The starting design was a nanobody (VHH) modelled against a contact-dependent growth inhibition system immunity protein from Curtobacterium.

Target sequence: MESSPPYPAFDSLMGGAFNQDWRDEWTSVDEVLSEAPADHPATRSALLSELLRIRETCSEADVVDLLESMGSGFRPEIDAHLNALGWVDRLVDRINALDATHE

Starting nanobody: EVQLLESGGGLVQPGGSLRLSCAASGFWLKFYHMSWVRQAPGKGPEWVSGINRKGGITYYADSVKGRFTISRDNSKNTLYLQMNSLRAEDTAVYYCAKSRQDGPGAPIDYRGQGTLVTVSS

Structure prediction before any mutation:
């Protein structure tokens, strides 16, 4: 049991926090985003690096496949009214906003 | 590379105590159920203790119940195992492990490199 996912921070957000039953634990997308990116700045920085790499190297279909492989219950078109790459961009913007407020 | 790094192992006399730490890197610990698994020399792995992702529910193998305490500090992205009243049979390499499922026997997503605990007079 020694394999790790290629994007561990993204996986913990999308497969962990936004798991298949995430709406039982969280009331909104914004609530989840206030929990994950708000603490542990080193992991937030790792997530930003992963998102930038995804944006550079993945097609829309690749990101959809990533979310499915992570077991995510989050569907960008339904839950955020964005395509999958648009969701990646939203997360980048969110992290940058959080970093600006935590100087 | 390393997602989970165990530390705090060492040589201790029977009856002694150690506190193991497991530092998570590159992901949020708070979204995973966590466990400690140990492997004694020449034996297979043995589940020791688990804690759900919110931290309200803890589990222990009968062999350690009352002596070991699992805890987590999600703000430090760290899991702990406090081991008291150590016995020779507790000698093993201790691994922390993350899982998406709660409870004993849950499939393990990833485990660390381990830290050696030796209990010897």
């Amino acid at each position: 049991m020694e394999s790790s996912p290629p994007y561990p921070a993204f996986d913990s957000l999308m497969g962990g926090a936004f798991n298949q039953d995430w709406r039982d634990e969280w009331t909104s997308v914004d609530e989840v985003l206030s929990e994950a990116p708000a603490d542990h700045p080193a992991t937030r920085s790792a997530l930003l690096s992963e998102l930038l790499r995804i944006r550079e190297t993945c097609s829309e279909a690749d990101v959809v496949d990533l979310l499915e492989s992570m077991g995510s219950g989050f569907r960008p078109e339904i839950d955020a009214h964005l395509n999958a790459l648009g969701w990646v961009d939203r997360l980048v913007d969110r992290i940058n906003a959080l970093d600006a407020t935590h100087e | 590379e390393v997602q989970l790094l165990e530390s705090g192992g060492g040589l201790v006399q029977p009856g002694g105590s150690l506190r193991l730490s497991c530092a998570a890197s590159g992901f949020w610990l708070k979204f995973y159920h966590m466990s400690w698994v140990r492997q004694a020399p020449g034996k297979g792995p043995e589940w020791v203790s688990g804690i759900n992702r919110k931290g309200g529910i803890t589990y222990y193998a009968d062999s350690v119940k009352g002596r070991f305490t699992i805890s987590r500090d999600n703000s430090k992205n760290t899991l702990y195992l406090q081991m008291n009243s150590l016995r020779a049979e507790d000698t093993a390499v201790y691994y922390c492990a993350k899982s998406r499922q709660d409870g004993p026997g849950a499939p393990i997503d990833y485990r660390g490199q381990g830290t050696l605990v030796t209990v010897s007079s």

All structures and binding effects described here are computed predictions, not measurements. Numbering runs sequentially along each chain, without an antibody scheme.

The nanobody sat mainly on CDR1. Its Trp28 lay among target Ala9, Ala36, Pro37, Thr43, Arg44 and Leu47, its Phe31 covered small helical residues, and its Lys30 paired with target Glu35 and Asp39. Arg53 of CDR2 formed a salt bridge with target Glu25, and Arg100 of CDR3 formed another with target Asp11.

## Candidate 1: Phe31→Leu

Phe31 in CDR1 rested against target Gly16, Ala17 and Ala36. With leucine there, the modelled interaction got weaker, and the mutation was dropped. The complex could not be placed reliably, leaving no contacts to explain the loss.

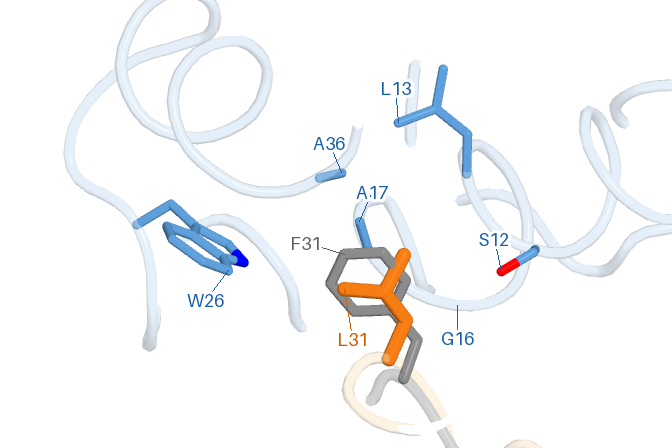
Phe31→Leu near target Gly16, Ala17 and Ala36, with the old side chain gray, the new one orange and target residues blue. These views use one predicted model apiece and draw its polar contacts as dashes; some don't hold up in repeat predictions, and the text doesn't count them.

## Candidate 2: Phe27→Leu + Tyr110→Ala

Phe27 in CDR1 lay on target Pro8 and Ser12, and Tyr110 in CDR3 on target Glu2 and Ser3. Shrinking both left predicted binding about level, so the starting design stayed. Leu27 only grazed target Pro8, Ala9, Ser12 and Thr43, while Ala110 made no lasting contact, suggesting that neither ring was essential.

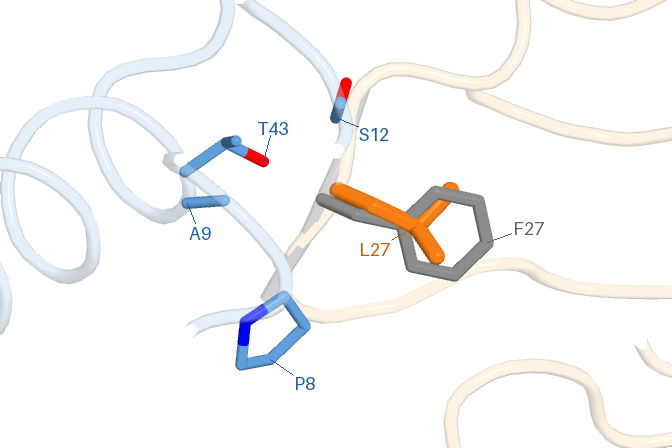
Phe27→Leu beside target Pro8, Ala9, Ser12 and Thr43.

## Candidate 3: Tyr32→His + Lys54→Arg

Tyr32 in CDR1 hydrogen-bonded to target Asp11 and leaned on Ser12, while Lys54 in CDR2 just reached target Glu25. The pair of mutations was expected to help, and this became the best design so far.

His32 hydrogen-bonded to target Ser12. Arg54 bonded to the backbone of target Glu25 and lay against Trp26, as suits a flat guanidinium group with several hydrogen-bond donors. Binder Val2 and Arg53 also gained hydrogen bonds, to target Ser4 and Asn19 respectively. Better anchoring of CDR2 may have contributed, but this comparison could not separate the two mutations.

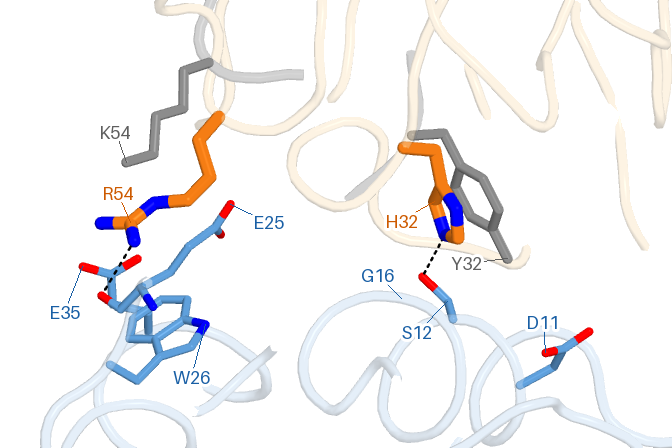
Tyr32→His + Lys54→Arg with target Asp11, Ser12, Glu25 and Trp26.

## Candidate 4: Phe31→Leu

Binder Phe31 now touched target Trp26 as well as Gly16, Ala17 and Ala36. Leucine in this background made the modelled interaction much weaker and was rejected. No trustworthy arrangement of the complex emerged, so the cause remained unclear.

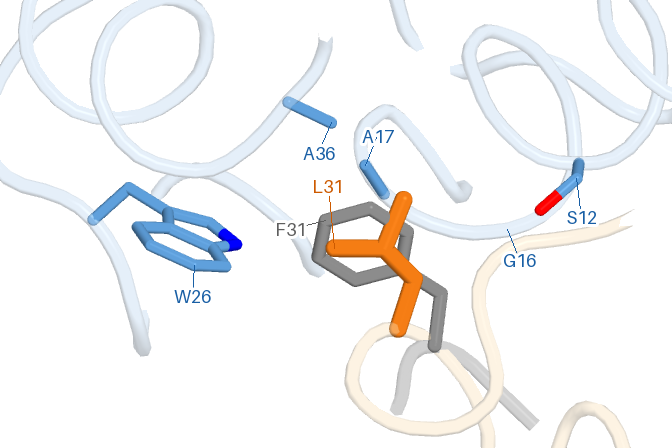
Phe31→Leu with target Gly16, Ala17, Trp26 and Ala36.

## Candidate 5: Tyr110→His

Binder Tyr110 skimmed the target's N-terminal residues, Glu2 to Pro5. Histidine was expected to make little difference and was not kept. It hydrogen-bonded to the backbone of target Ser3, but a bond to a probably mobile tail may be worth little.

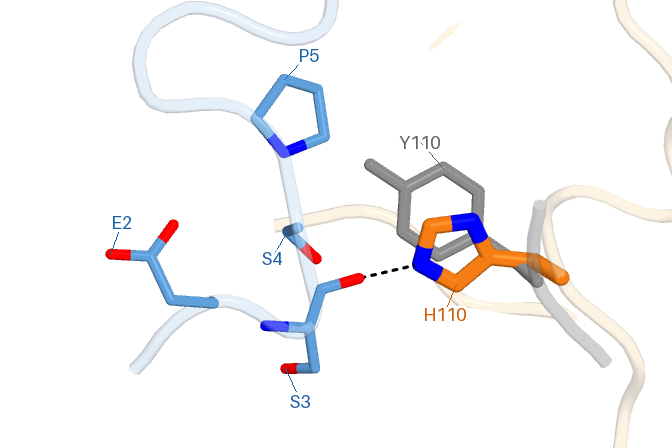
Tyr110→His beside target Glu2, Ser3, Ser4 and Pro5.

## Candidate 6: Tyr110→Val

The same tyrosine, loosely against the target's tail, was changed to valine. The modelled interaction held about steady, and tyrosine stayed. Val110 had no persistent partner, though binder Arg100 gained a salt bridge to target Asp11. Position 110 appeared to bear little load.

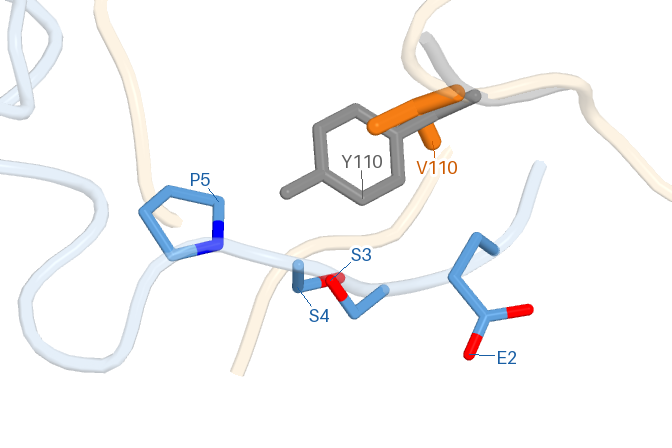
Tyr110→Val alongside target Glu2 through Pro5.

## Candidate 7: Phe27→His

Binder Phe27 made only glancing contact with target Pro8, Ser12 and Thr43. Histidine was expected to hurt and was discarded. There was no dependable pose to inspect, but since leucine had been tolerated in a double mutation, a hydrophobic residue here may support the shape of CDR1.

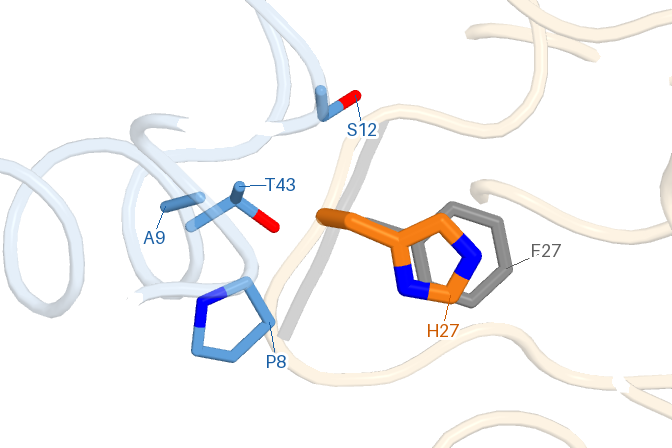
Phe27→His near target Pro8, Ser12 and Thr43.

## Candidate 8: Lys30→Ser

Lys30 in CDR1 lay against target Glu35, bonded to its backbone and formed a salt bridge with Asp39. Serine left the modelled interaction essentially unchanged, and lysine was retained. The bond to Glu35 survived without the salt bridge. Nearby, binder Phe31 gained a backbone bond to target Ala17 while binder Gly26 lost its own to target Ala9, so gains and losses may have cancelled.

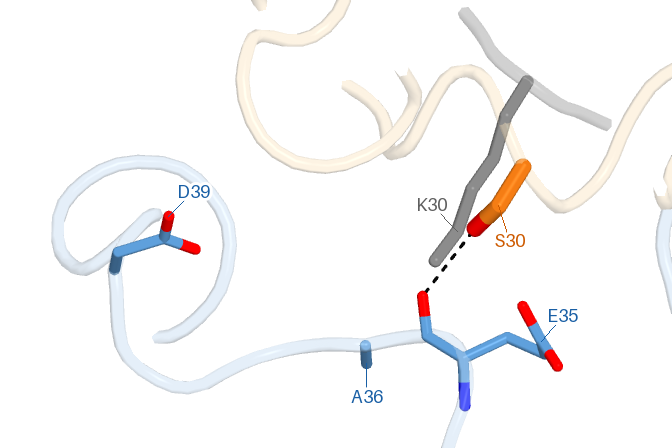
Lys30→Ser with target Glu35, Ala36 and Asp39.

## Candidate 9: Trp28→Leu + Arg54→His

Besides its extensive packing, binder Trp28 hydrogen-bonded to target Ser12 and the backbones of Ala36 and Asp39. Binder Arg54 held target Glu25 and Trp26. Replacing both greatly weakened the modelled interaction, and neither mutation was kept. The binding mode became uncertain, perhaps because two anchors were disturbed, though the blame could not be divided.

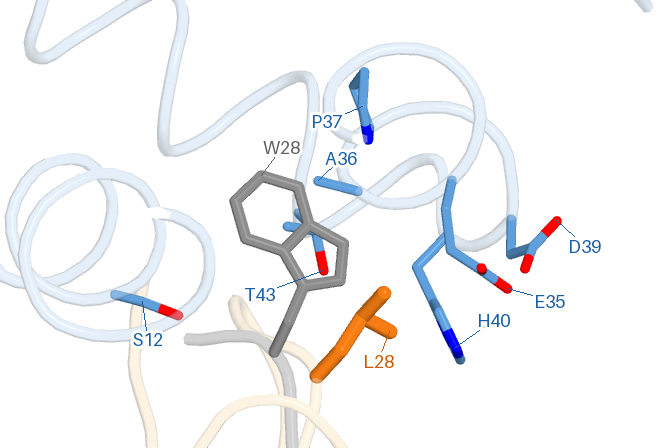
Trp28→Leu among target Ser12, Ala36, Pro37, Asp39 and Thr43.

## Candidate 10: Arg54→Asn

Here binder Arg54, with its hold on target Glu25 and Trp26, was changed alone. The modelled interaction weakened, so arginine remained. Asn54, probably too short to reach, made no stable contact, and the hydrogen bonds from binder Val2 to target Ser4 and binder Arg53 to target Asn19 disappeared.

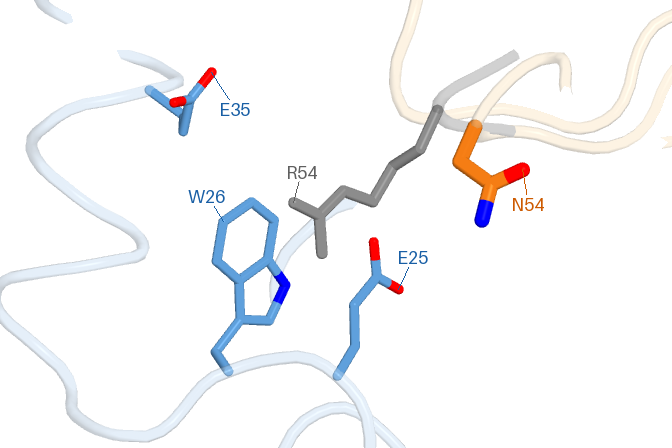
Arg54→Asn near target Glu25, Trp26 and Glu35.

## Candidate 11: Gly55→Lys

Gly55 in CDR2 had no regular contact with the target. Lysine was expected to help and joined the best design so far. It found no steady partner either, and binder Lys30 stopped packing against target Glu35, so contacts did not explain the gain. Added positive charge near an acidic target, or a less flexible loop, might have been responsible.

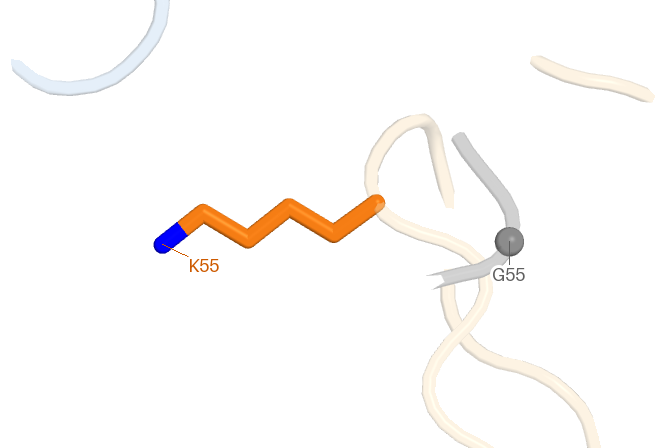
Gly55→Lys, with the old binder laid onto the new pose and no target residue close enough to draw.

## Candidate 12: Trp28→Phe

Binder Trp28 still nestled among target Ala9, Ala36, Pro37, Thr43, Arg44 and Leu47. The smaller ring gave a weaker modelled interaction and was set aside. Phe28 kept the backbone bond to target Ser12 but lost contact with Ala9 and Arg44, along with the hydrogen bonds to Ala36 and Asp39. New salt bridges from binder Lys30 and Arg54 to target Glu35 apparently could not replace the indole's bulk and NH donor.

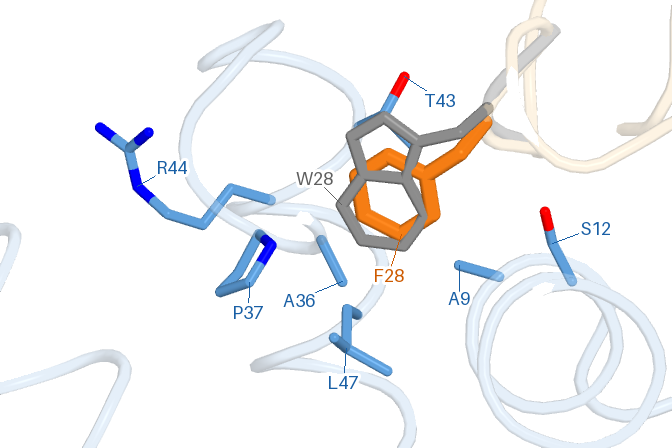
Trp28→Phe among target Ala9, Ala36, Pro37, Thr43, Arg44 and Leu47.

## Candidate 13: Phe31→Leu

Binder Phe31, against target Gly16, Ala17, Trp26 and Ala36, was now replaced with Lys55 present. The modelled interaction got much stronger, making this the best design so far.

Leu31 kept those partners except Trp26. Target Ala36 exchanged its contacts with binder Trp28 for contacts with binder Lys30, and binder Arg54 gained a salt bridge to target Glu35. A smaller side chain may have let the loops settle differently. Only Lys55 distinguished this sequence from candidate 4, so leucine's effect depended on its background, in a way the contacts did not explain.

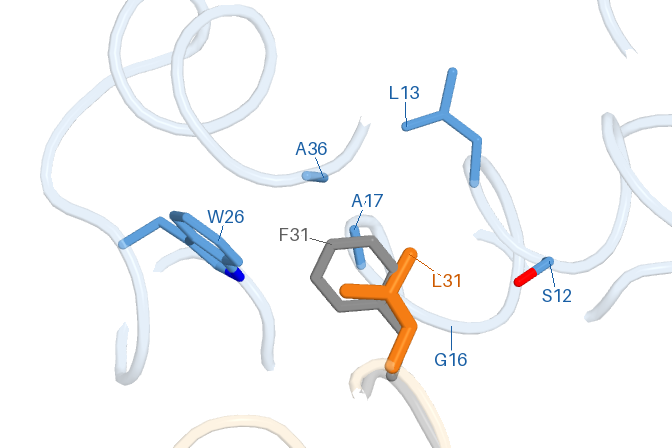
Phe31→Leu beside target Gly16, Ala17, Trp26 and Ala36.

## Candidate 14: His32→Phe + Arg54→Gly

Binder His32 hydrogen-bonded to target Ser12, and binder Arg54 now engaged target Glu31 and Glu35 as well as Glu25 and Trp26. This combination was expected to hurt badly and went no further. It yielded no reliable pose. Neither replacement offers side-chain hydrogen bonds or charge, a plausible cause, but their separate effects were unknown.

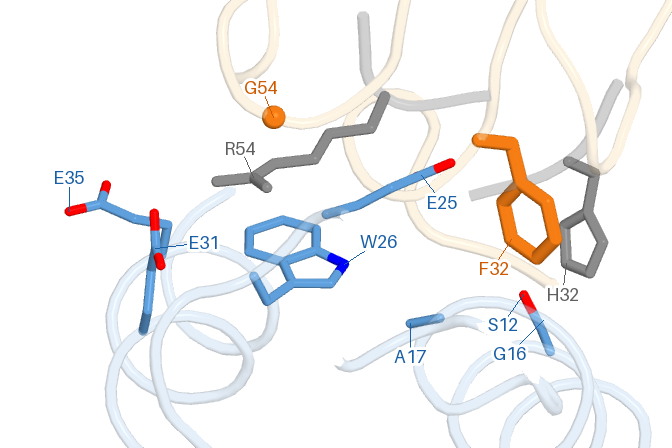
His32→Phe + Arg54→Gly with target Ser12, Glu25, Trp26, Glu31 and Glu35.

## Candidate 15: Arg54→Lys

Binder Arg54, bonded to the backbone of target Glu25 and paired with Glu31 and Glu35, was returned to lysine. The modelled interaction became far weaker, and arginine stayed. Lys54 preserved both salt bridges and the contact with target Trp26, but not the backbone bond. In CDR1, Gly26 and Trp28 also lost hydrogen bonds. Charge alone seemed insufficient without the guanidinium's bonding geometry.

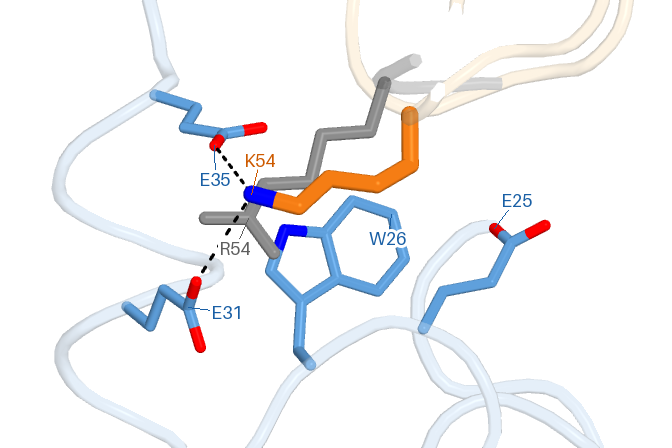
Arg54→Lys near target Glu25, Trp26, Glu31 and Glu35, with the old binder laid onto the new pose.

## Candidate 16: Gly26→Phe

Gly26 in CDR1 shared a backbone-to-backbone hydrogen bond with target Ala9. Phenylalanine was expected neither to help nor to hurt appreciably, and was not adopted. It kept that bond and added packing against target Pro8, perhaps too peripheral to matter.

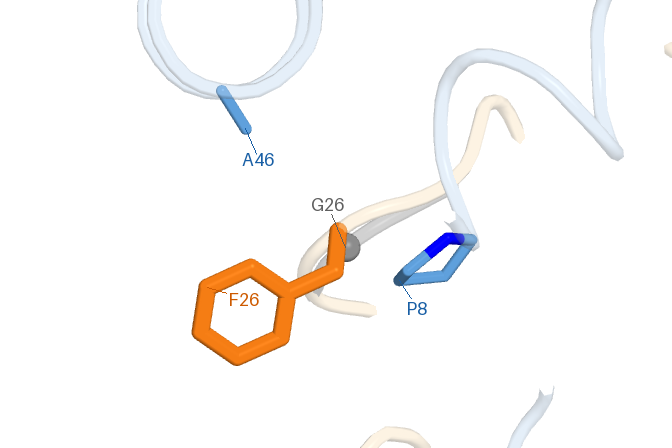
Gly26→Phe with target Pro8 and Ala46.

## Candidate 17: Trp28→Leu

Binder Trp28 lay against target Pro37, Thr43, Arg44 and Leu47 and bonded to Ser12 and Asp39. Leucine alone sharply weakened the modelled interaction and was rejected. No convincing placement was found. Taken with the phenylalanine result, this suggested a site that needs a large ring able to donate a hydrogen bond.

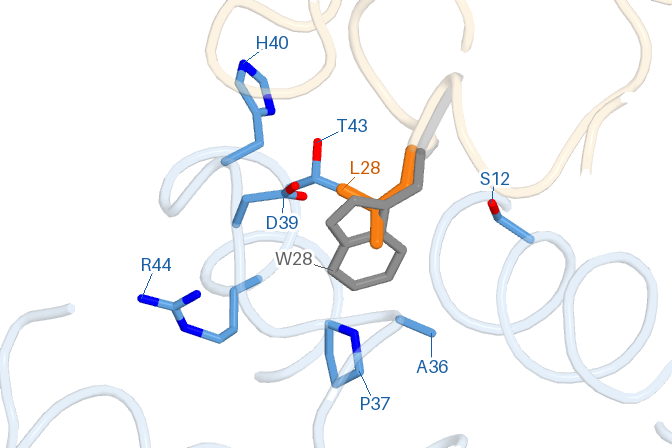
Trp28→Leu near target Pro37, Asp39, Thr43 and Arg44, with the variant laid onto the earlier design's pose.

## Candidate 18: Tyr110→Val

By now binder Tyr110 rested on target Pro5. Predicted binding scarcely moved with valine, and the best design so far stood. Val110 again lacked a consistent contact, supporting the view that this position contributed little.

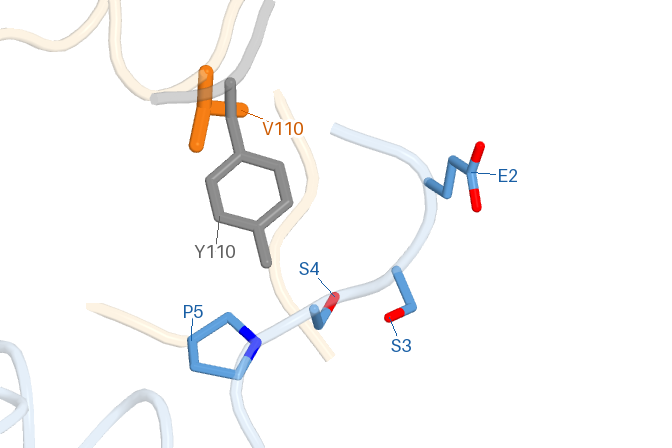
Tyr110→Val near target Glu2, Ser3, Ser4 and Pro5.

## Candidate 19: Leu31→Ser

Binder Leu31 spanned target Gly16, Ala17 and Ala36. Serine was expected to hurt severely, so leucine was retained. Ser31 still touched Gly16 and Ala17 but no longer reached Ala36, whose backbone also lost its bond from binder Lys30. A small polar group probably left this nonpolar patch poorly covered.

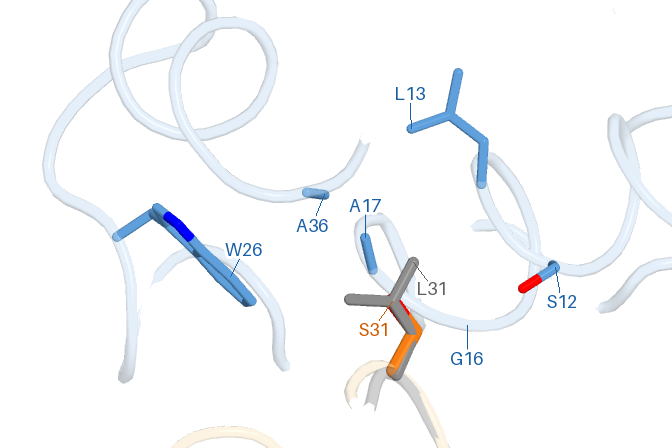
Leu31→Ser with target Gly16, Ala17 and Ala36.

## What the predictions favor

The best design overall was candidate 13, carrying Phe31→Leu + Tyr32→His + Lys54→Arg + Gly55→Lys, with a modelled interaction far stronger than at the start and a confidently predicted interface.

Final nanobody: EVQLLESGGGLVQPGGSLRLSCAASGFWLKLHHMSWVRQAPGKGPEWVSGINRRKGITYYADSVKGRFTISRDNSKNTLYLQMNSLRAEDTAVYYCAKSRQDGPGAPIDYRGQGTLVTVSS

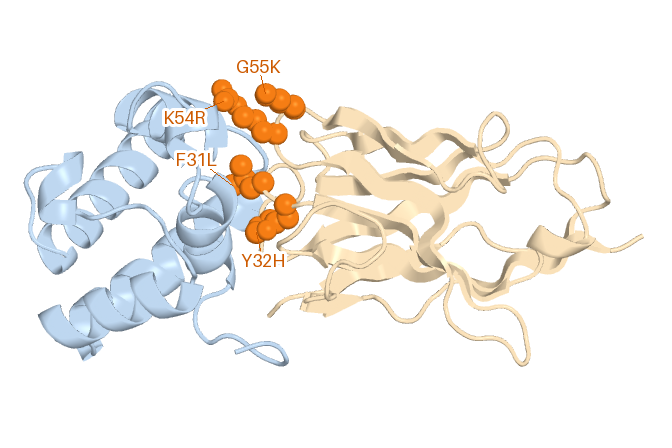
The final complex, with the target pale blue, the binder pale orange and side chains that differ from the start as orange spheres.

The predictions favor two anchors on the binder. Tryptophan at 28 packs among target Pro37, Thr43, Arg44 and Leu47 and bonds to the Asp39 backbone. Arginine at 54 engages target Trp26, Glu31, Glu35 and the Glu25 backbone. Position 31 needs a hydrophobic side chain over target Gly16, Ala17 and Ala36, with leucine preferred to phenylalanine only when binder Lys55 was present. Binder His32 and Arg53 supply polar contacts, although neither was tested alone.

Binder positions 26, 30 and 110 tolerated the mutations tried, and 27 seems best kept hydrophobic. The predictions argue against shrinking Trp28, putting a small polar residue at 31, or replacing Arg54, even with lysine.